The target is a ComF family protein from Psychrobacter, or possibly one domain of it. The site spans a β-strand near its C-terminus, the helix beside that strand, and a loop near the N-terminus. The binder is a nanobody, numbered sequentially along its chain rather than by an antibody scheme.

Target sequence: MTKLPFLVHALRQIPRPKGCHGRNSVIVPMPTTVQRLRRRGFDPVTILTHYLSRHWQIPIWQGAVRVDNTVSQQGLSRAERLANLDTAFDVIQSPPNAHLLLFDDVATTGASLKSLAQTLLSTGHHHQLSAYALAHGNPVK

Starting nanobody: QVQLQESGGGLVQPGGSLRLSCAASGTLDINANMGWYRQAPGKERELVASILLWDLAVYAESVEGRFTISRDNVKNTLYLQMNSLKPEDTAMYYCRDSWDDSWGQGTQVTVSS

A model of the two together, with the target as the first chain:
């Protein structure tokens, strides 16, 4: 866990977006995969999201999950399965009519963030969306 | 404090195109989440398109495939290219910066014969 204290410190430096507060916004953590959770025993995004929620005083909403690809991907090519692993989400609770503040600890590409955002928008109208990452890939400028 | 100024609205026939611009005065964070919203008479303001961290673009279903959001960070300008316009796209269009909770004054788009 050598990186977690550094990431918590970095989180504390991010100001809360103006106009967002606990009654009009929720934090949406990037869901982990079952395979990653089994391998690690914990989910860093879940931990960091709890710190962010306390820092911003904004509640967490966890109604989005990744699709379990093992069964639903039978009949797909290897390339199609790999493309689906990071980009397929289900919504298992209706998202609140609120500003959805998507959070991921590392946004190495953006495909997962885009897919999660599009999935959430497909569930209703009037959602505001923002995305935040601590990043530690180097984003293209 | 960021101030936002929309422009590029107008009257256009169905099937036509417009490009909206939102000029920002002040300093924008390159990671700022910005978006275009619209409000038709008697309706609530709704999200049209949002440009997220690292220029990830997302769209409302009603405009996907027809509208394109983009940002020029050198000019501090957000754009909305609107193609294949329909009467249902008639609304006041607003630019928003979510970091600073800033809104523009709006630019009217009217799609009518």
């Amino acid at each position: 866990m050598t990186k977690l204290p550094f990431l918590v410190h970095a989180l504390r430096q991010i100001p809360r977006p103006k106009g967002c507060h606990g009654r009009n916004s929720v934090i949406v953590p990037m869901p982990t995969t079952v395979q990653r959770l089994r391998r690690r025993g914990f989910d860093p995004v879940t931990i960091l999201t709890h710190y962010l929620s306390r820092h911003w005083q904004i509640p967490i909403w966890q109604g989005a999950v990744r699709v379990d690809n093992t069964v639903s991907q039978q009949g797909l090519s290897r390339a199609e399965r790999l493309a689906n692993l990071d980009t397929a989400f289900d919504v298992i609770q209706s998202p609140p009519n609120a500003h959805l503040l998507l959070f991921d600890d590392v946004a190495t590409t953006g495909a997962s963030l885009k897919s999660l955002a599009q999935t959430l928008l497909s569930t209703g109208h009037h959602h505001q969306l923002s995305a935040y990452a601590l990043a530690h890939g180097n984003p293209v400028k | 404090q960021v101030q936002l100024q929309e422009s590029g609205g107008g009257l256009v026939q169905p099937g036509g195109s417009l490009r909206l611009s939102c000029a920002a005065s002040g300093t924008l964070d390159i990671n700022a989440n910005m978006g275009w919203y619209r409000q038709a008479p008697g309706k609530e303001r709704e999200l049209v398109a949002s440009i997220l961290l690292w220029d990830l673009a997302v769209y409302a279903e009603s405009v996907e495939g027809r509208f394109t959001i983009s940002r020029d960070n050198v000019k501090n300008t957000l754009y909305l290219q609107m193609n294949s316009l329909k009467p249902e796209d008639t609304a006041m269009y607003y630019c928003r910066d979510s970091w600073d909770d800033s809104w523009g004054q709006g630019t009217q788009v009217t799609v009518s014969s």

Every structure and outcome here is computed, not measured. All substitutions are in the nanobody, and each variant is compared with the baseline, the best design up to that point.

## Variant 1

What do L53I and S98R do together? The variant ranks worse, with no reliable model of the complex. Binder L53 lay against target A131 and Y132, while S98 only grazed target P17, K18, H99 and S130. Arginine may be too long there, or isoleucine's branch may disturb the packing.

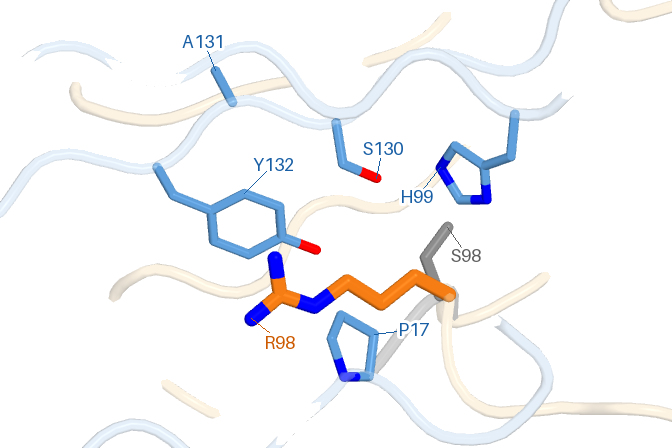
S98R, overlaid on the earlier pose near target P17, H99 and S130, with the old side chain gray, the new one orange and target residues blue. These views use one predicted model apiece and draw its polar contacts as dashes; the text follows the consensus of the predictions, so the two can differ.

## Variant 2

How does L53I fare with V58P and S98V? The predicted effect is negative, and the pose becomes uncertain. Binder V58 rested on target helix residues A117, Q118 and L121. Proline restricts the backbone and could distort that contact, though L53I is a suspect shared with the previous variant.

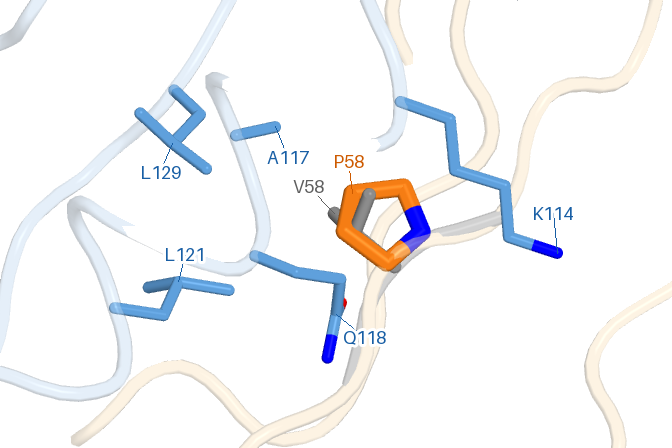
V58P beside target A117, Q118 and L121.

## Variant 3

What follows from L53W and D101Y? Predicted binding is reduced, and no convincing complex emerges. Both substitutions add large rings, one against target A131 and Y132, the other by target G19. Either could crowd its neighbors.

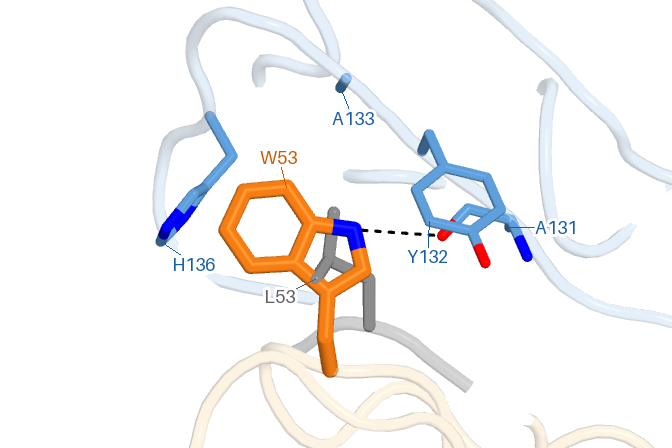
L53W near target A131, Y132 and H136.

## Variant 4

What about D100Y with D101Y? Predicted binding is essentially unchanged, so the baseline stays. Binder position 100 trades its salt bridge with target K18 for packing against that lysine, and Y101 touches target H99 as well as G19. New packing may offset the lost charge pair. Since tyrosine can fit at 101, L53W looks the likelier problem in variant 3.

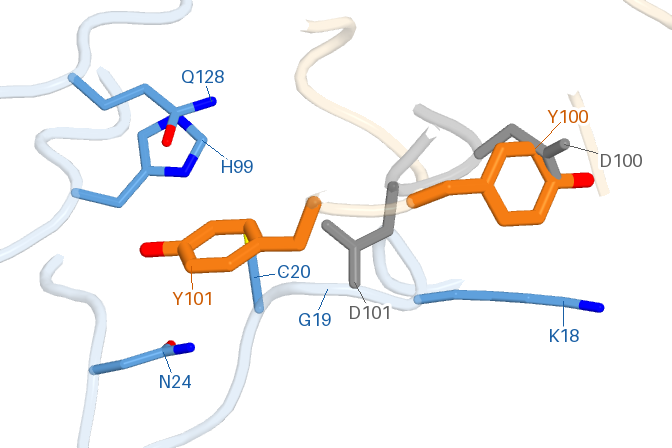
D100Y and D101Y near target K18, G19 and H99.

## Variant 5

How does the combination of W54F, R96I and D101E rank? It ranks worse and cannot be placed with confidence. Binder W54 only brushed target P139 and V140, and D101 touched target G19. R96 hydrogen-bonded to target Q128, which isoleucine's side chain cannot do, so that loss is one plausible cause.

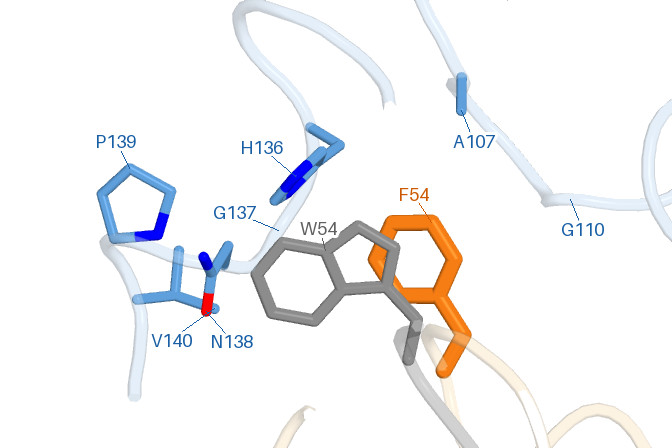
W54F near target H136, P139 and V140.

## Variant 6

What happens with L56M and Y59K? The variant is less likely to bind, by the model, which finds no dependable pose. Binder L56 sat against target G110 and L113, where flexible methionine may fit less snugly. Y59 bonded to target Q118 through its backbone, which lysine also has, so that contact alone does not explain the result.

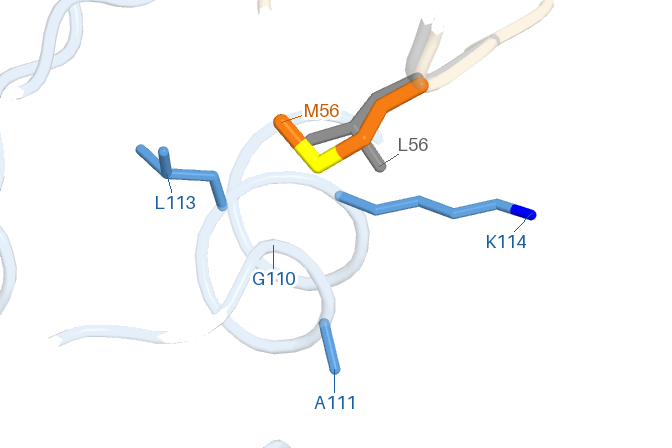
L56M beside target G110, L113 and K114.

## Variant 7

What is the effect of V58E and D100H? The pair is computed to be unfavorable, leaving the pose unresolved. Glutamate brings a charge to the partly nonpolar patch of target A117, Q118 and L121, and histidine gives up the acid that paired with target K18. Variant 4 tolerated losing that acid, which casts more suspicion on V58E.

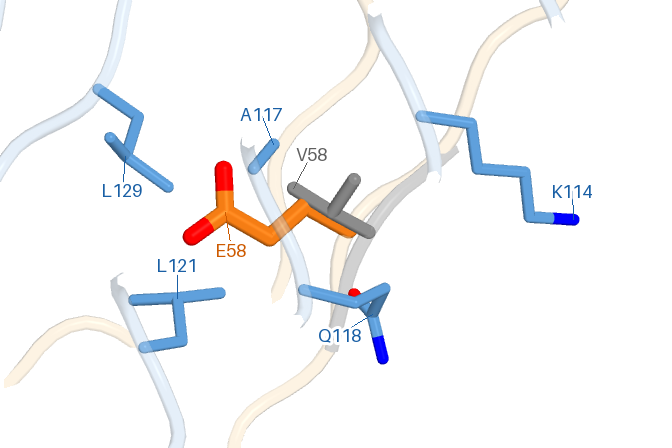
V58E, overlaid on the earlier pose, near target A117, Q118 and L121.

## Variant 8

How do N33Y and L52D affect the design? Predicted binding falls, and no trustworthy pose remains. Binder N33 touched target S130 and hydrogen-bonded to the backbone of A131, while L52 packed against both. Tyrosine is probably too long to reproduce that bond, and aspartate would put a charge where a nonpolar side chain lay.

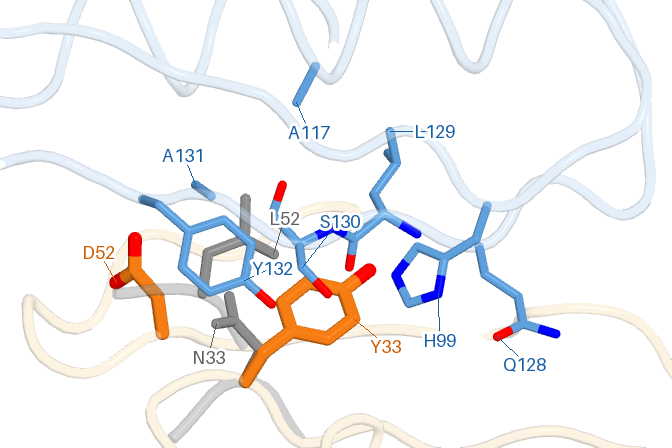
N33Y and L52D, overlaid on the earlier pose, near target L129, S130 and A131.

## Variant 9

What comes of W54F, L56I and S98N? The variant ranks better, and all three substitutions enter the baseline. Binder F54 settles against target A107 and H136, where tryptophan had only skimmed P139 and V140. I56 keeps target G110 and L113 and adds K114.

Binder N98 turns a marginal position into a working one, resting on target H99 and hydrogen-bonding to S130 and the backbone of L129. An amide can both donate and accept hydrogen bonds, which suits an exposed strand. Each substitution gains contacts, so none can take sole credit.

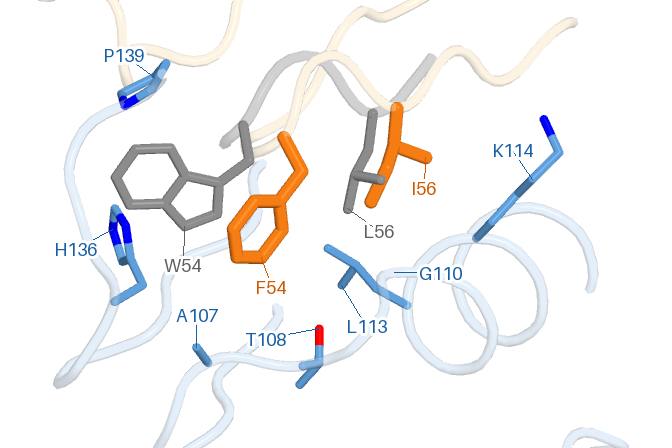
W54F and L56I among target A107, G110, L113, K114 and H136.

## Variant 10

What do N31I and L53G do to this baseline? The predicted effect is strongly negative, with no credible pose. Binder N31 touched target H136, and L53 lay across target L113, A131 and Y132. Glycine removes that nonpolar side chain and loosens the loop, a likely cost, although N31I may contribute.

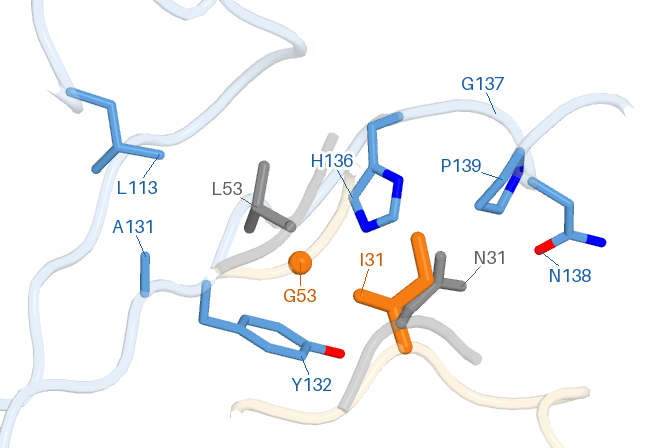
L53G and N31I, overlaid on the earlier pose, near target L113, A131, Y132 and H136.

## Variant 11

Where do L28N, N33Q and D100E leave the design? It ranks far worse, and the model cannot settle on a complex. N33Q and D100E keep their chemistry but lengthen the side chains that reach target A131 and K18. Binder L28 had no consistent target contact, so any effect there may be indirect, through the shape of CDR1.

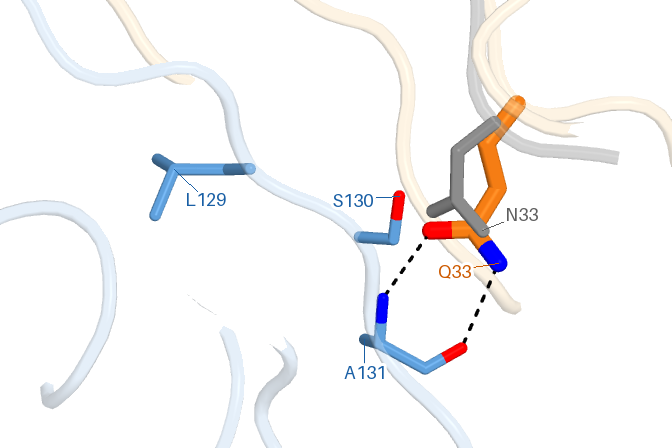
N33Q beside target L129, S130 and A131.

## Variant 12

How does I30H fare alongside N98R? Predicted binding is greatly reduced, and the pose is no longer reliable. Binder I30 made no lasting contact with the target, whereas N98 bonded to target L129 and S130. As in variant 1, arginine may be too long for this space.

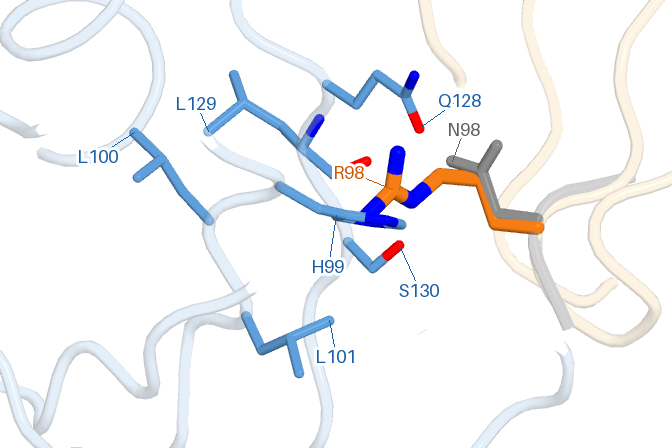
N98R, overlaid on the earlier pose, near target H99, L129 and S130.

## Variant 13

What results from N31S, A57E and D101N? The variant ranks worse, though it keeps a pose. Binder S31 leaves target H136 and only grazes K141, E57 brushes target K114 just as alanine did, and N101 keeps target K18 but loses G19.

Elsewhere, binder L53 gains target V140, but E46 parts from target H126 and N98 loses its bond to target S130. These scattered losses may add up to the decline.

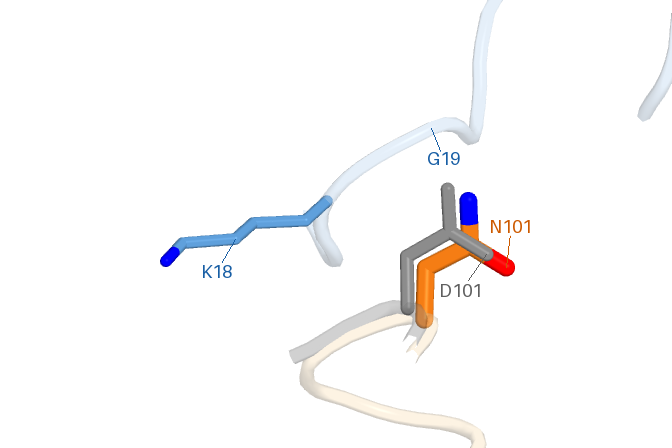
D101N beside target K18 and G19.

## Variant 14

What about I30L, L53K and N98I? The variant is much less likely to bind, by the model, and has no well-defined pose. Lysine puts a charge against target L113, A131 and Y132, while isoleucine cannot make the amide's bonds to target L129 and S130. Both look more disruptive than the mild change at binder position 30.

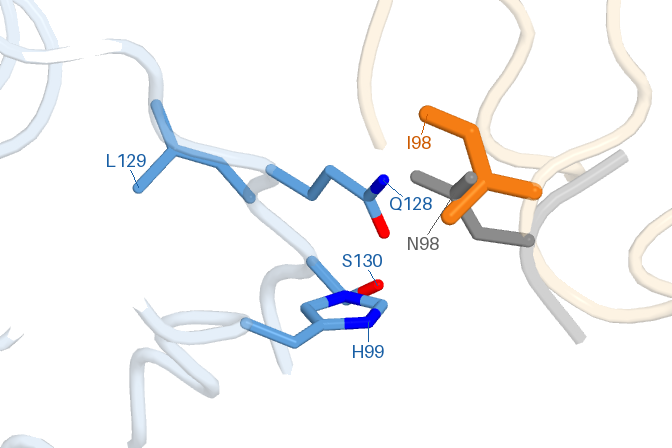
N98I near target H99, L129 and S130.

## Variant 15

What happens when A57E is paired with W99D? Predicted binding is greatly improved, and both substitutions join the baseline. Binder D99 gives up tryptophan's packing on target I14, P15, P17 and Y132, keeps the backbone-to-backbone bond with K18, and gains a hydrogen bond to Y132. Binder E57 now bonds to target K114 through its backbone, rather than forming a salt bridge.

The gain comes even though binder N98 loses its bond to target S130 and D101 leaves target G19. A small polar residue at 99 may let the nanobody seat better. A57E made no such bond in variant 13, which hints that W99D matters, but neither is tested alone.

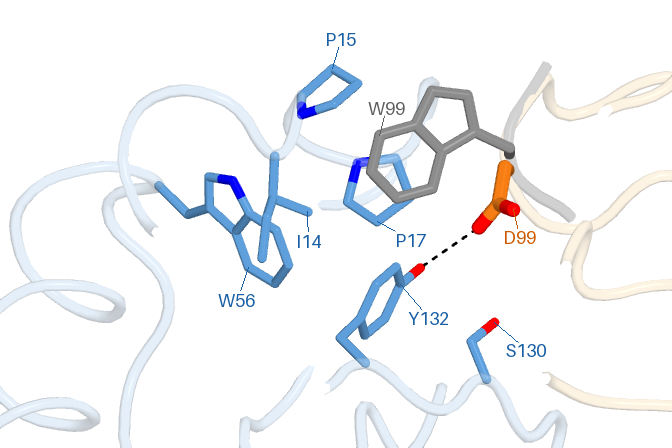
W99D near target I14, P15, P17 and Y132.

## Variant 16

How do N33Q, M34V and D100E compare with this baseline? They are computed to be unfavorable. Binder Q33 keeps the bond to target A131 and adds packing there, E100 keeps the salt bridge with target K18, and position 34 still has no regular target contact.

The neighbors shift, however. Binder L52 moves from target A131 to L129, E57 loses its bond to target K114, and N98 leaves target H99. New contacts from binder L53 to target A133 and from F54 to target L113 apparently do not compensate.

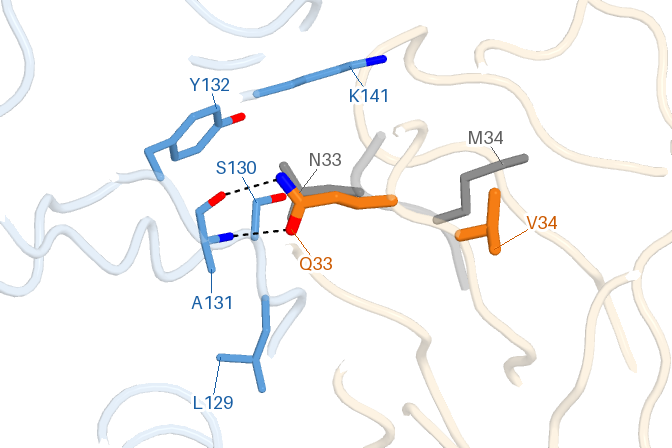
N33Q and M34V near target S130, A131 and Y132.

## Variant 17

And N33Q with D100E, without M34V? The predicted effect is negative. Both residues keep their polar contacts, and binder D101 regains target G19. Yet binder L52 again slides from target A131 to L129, and E57 again loses its bond to target K114. M34V is therefore not needed for the decline, and the longer side chains may nudge the interface out of register.

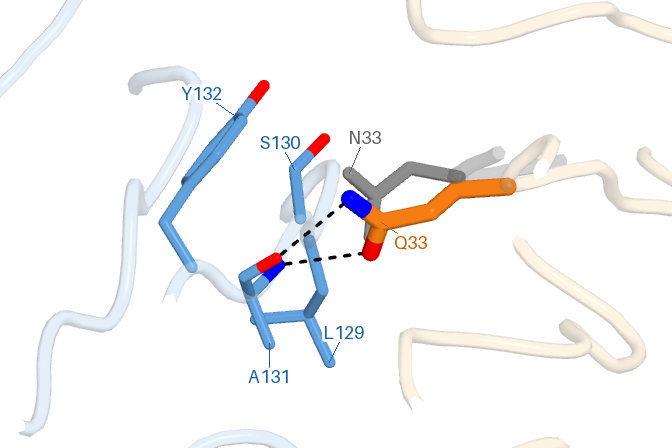
N33Q beside target L129, S130 and A131.

## What the predictions favor

The best design is variant 15, carrying W54F, L56I, A57E, S98N and W99D. It ranks far better than the start, and its interface is predicted with confidence.

Final nanobody: QVQLQESGGGLVQPGGSLRLSCAASGTLDINANMGWYRQAPGKERELVASILLFDIEVYAESVEGRFTISRDNVKNTLYLQMNSLKPEDTAMYYCRDNDDDSWGQGTQVTVSS

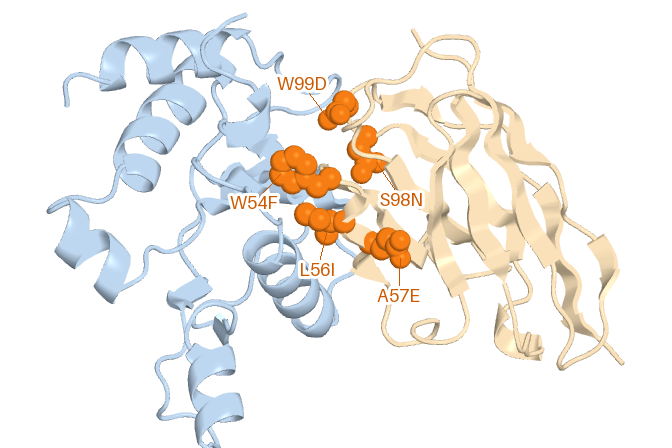
The whole final complex, with the target pale blue, the binder pale orange and side chains that differ from the start as orange spheres.

Along the target's strand, the predictions favor compact polar side chains: binder N33 for the backbone of A131, N98 for the backbone of L129, and D99 for Y132. Binder R96 adds a hydrogen bond to target Q128. At the target's loop, K18 takes a backbone bond from binder D99 and a salt bridge from D100, although tyrosines at 100 and 101 were tolerated together.

Beside these, the predictions favor nonpolar packing: binder L52 and L53 on target A131, F54 on target A107 and H136, I56 on target G110, L113 and K114, and V58 on target Q118 and L121. The backbones of binder E57 and Y59 bond to the target's helix, while framework Y37, E46 and L47 rest on target Q128, H126 and L121.

The changes to avoid, by the model, are replacing binder L53, placing charge at 52 or 58, proline at 58, arginine or a branched nonpolar residue at 98, and lengthening 33 and 100 together. All were tried in combinations, so these are patterns rather than isolated effects.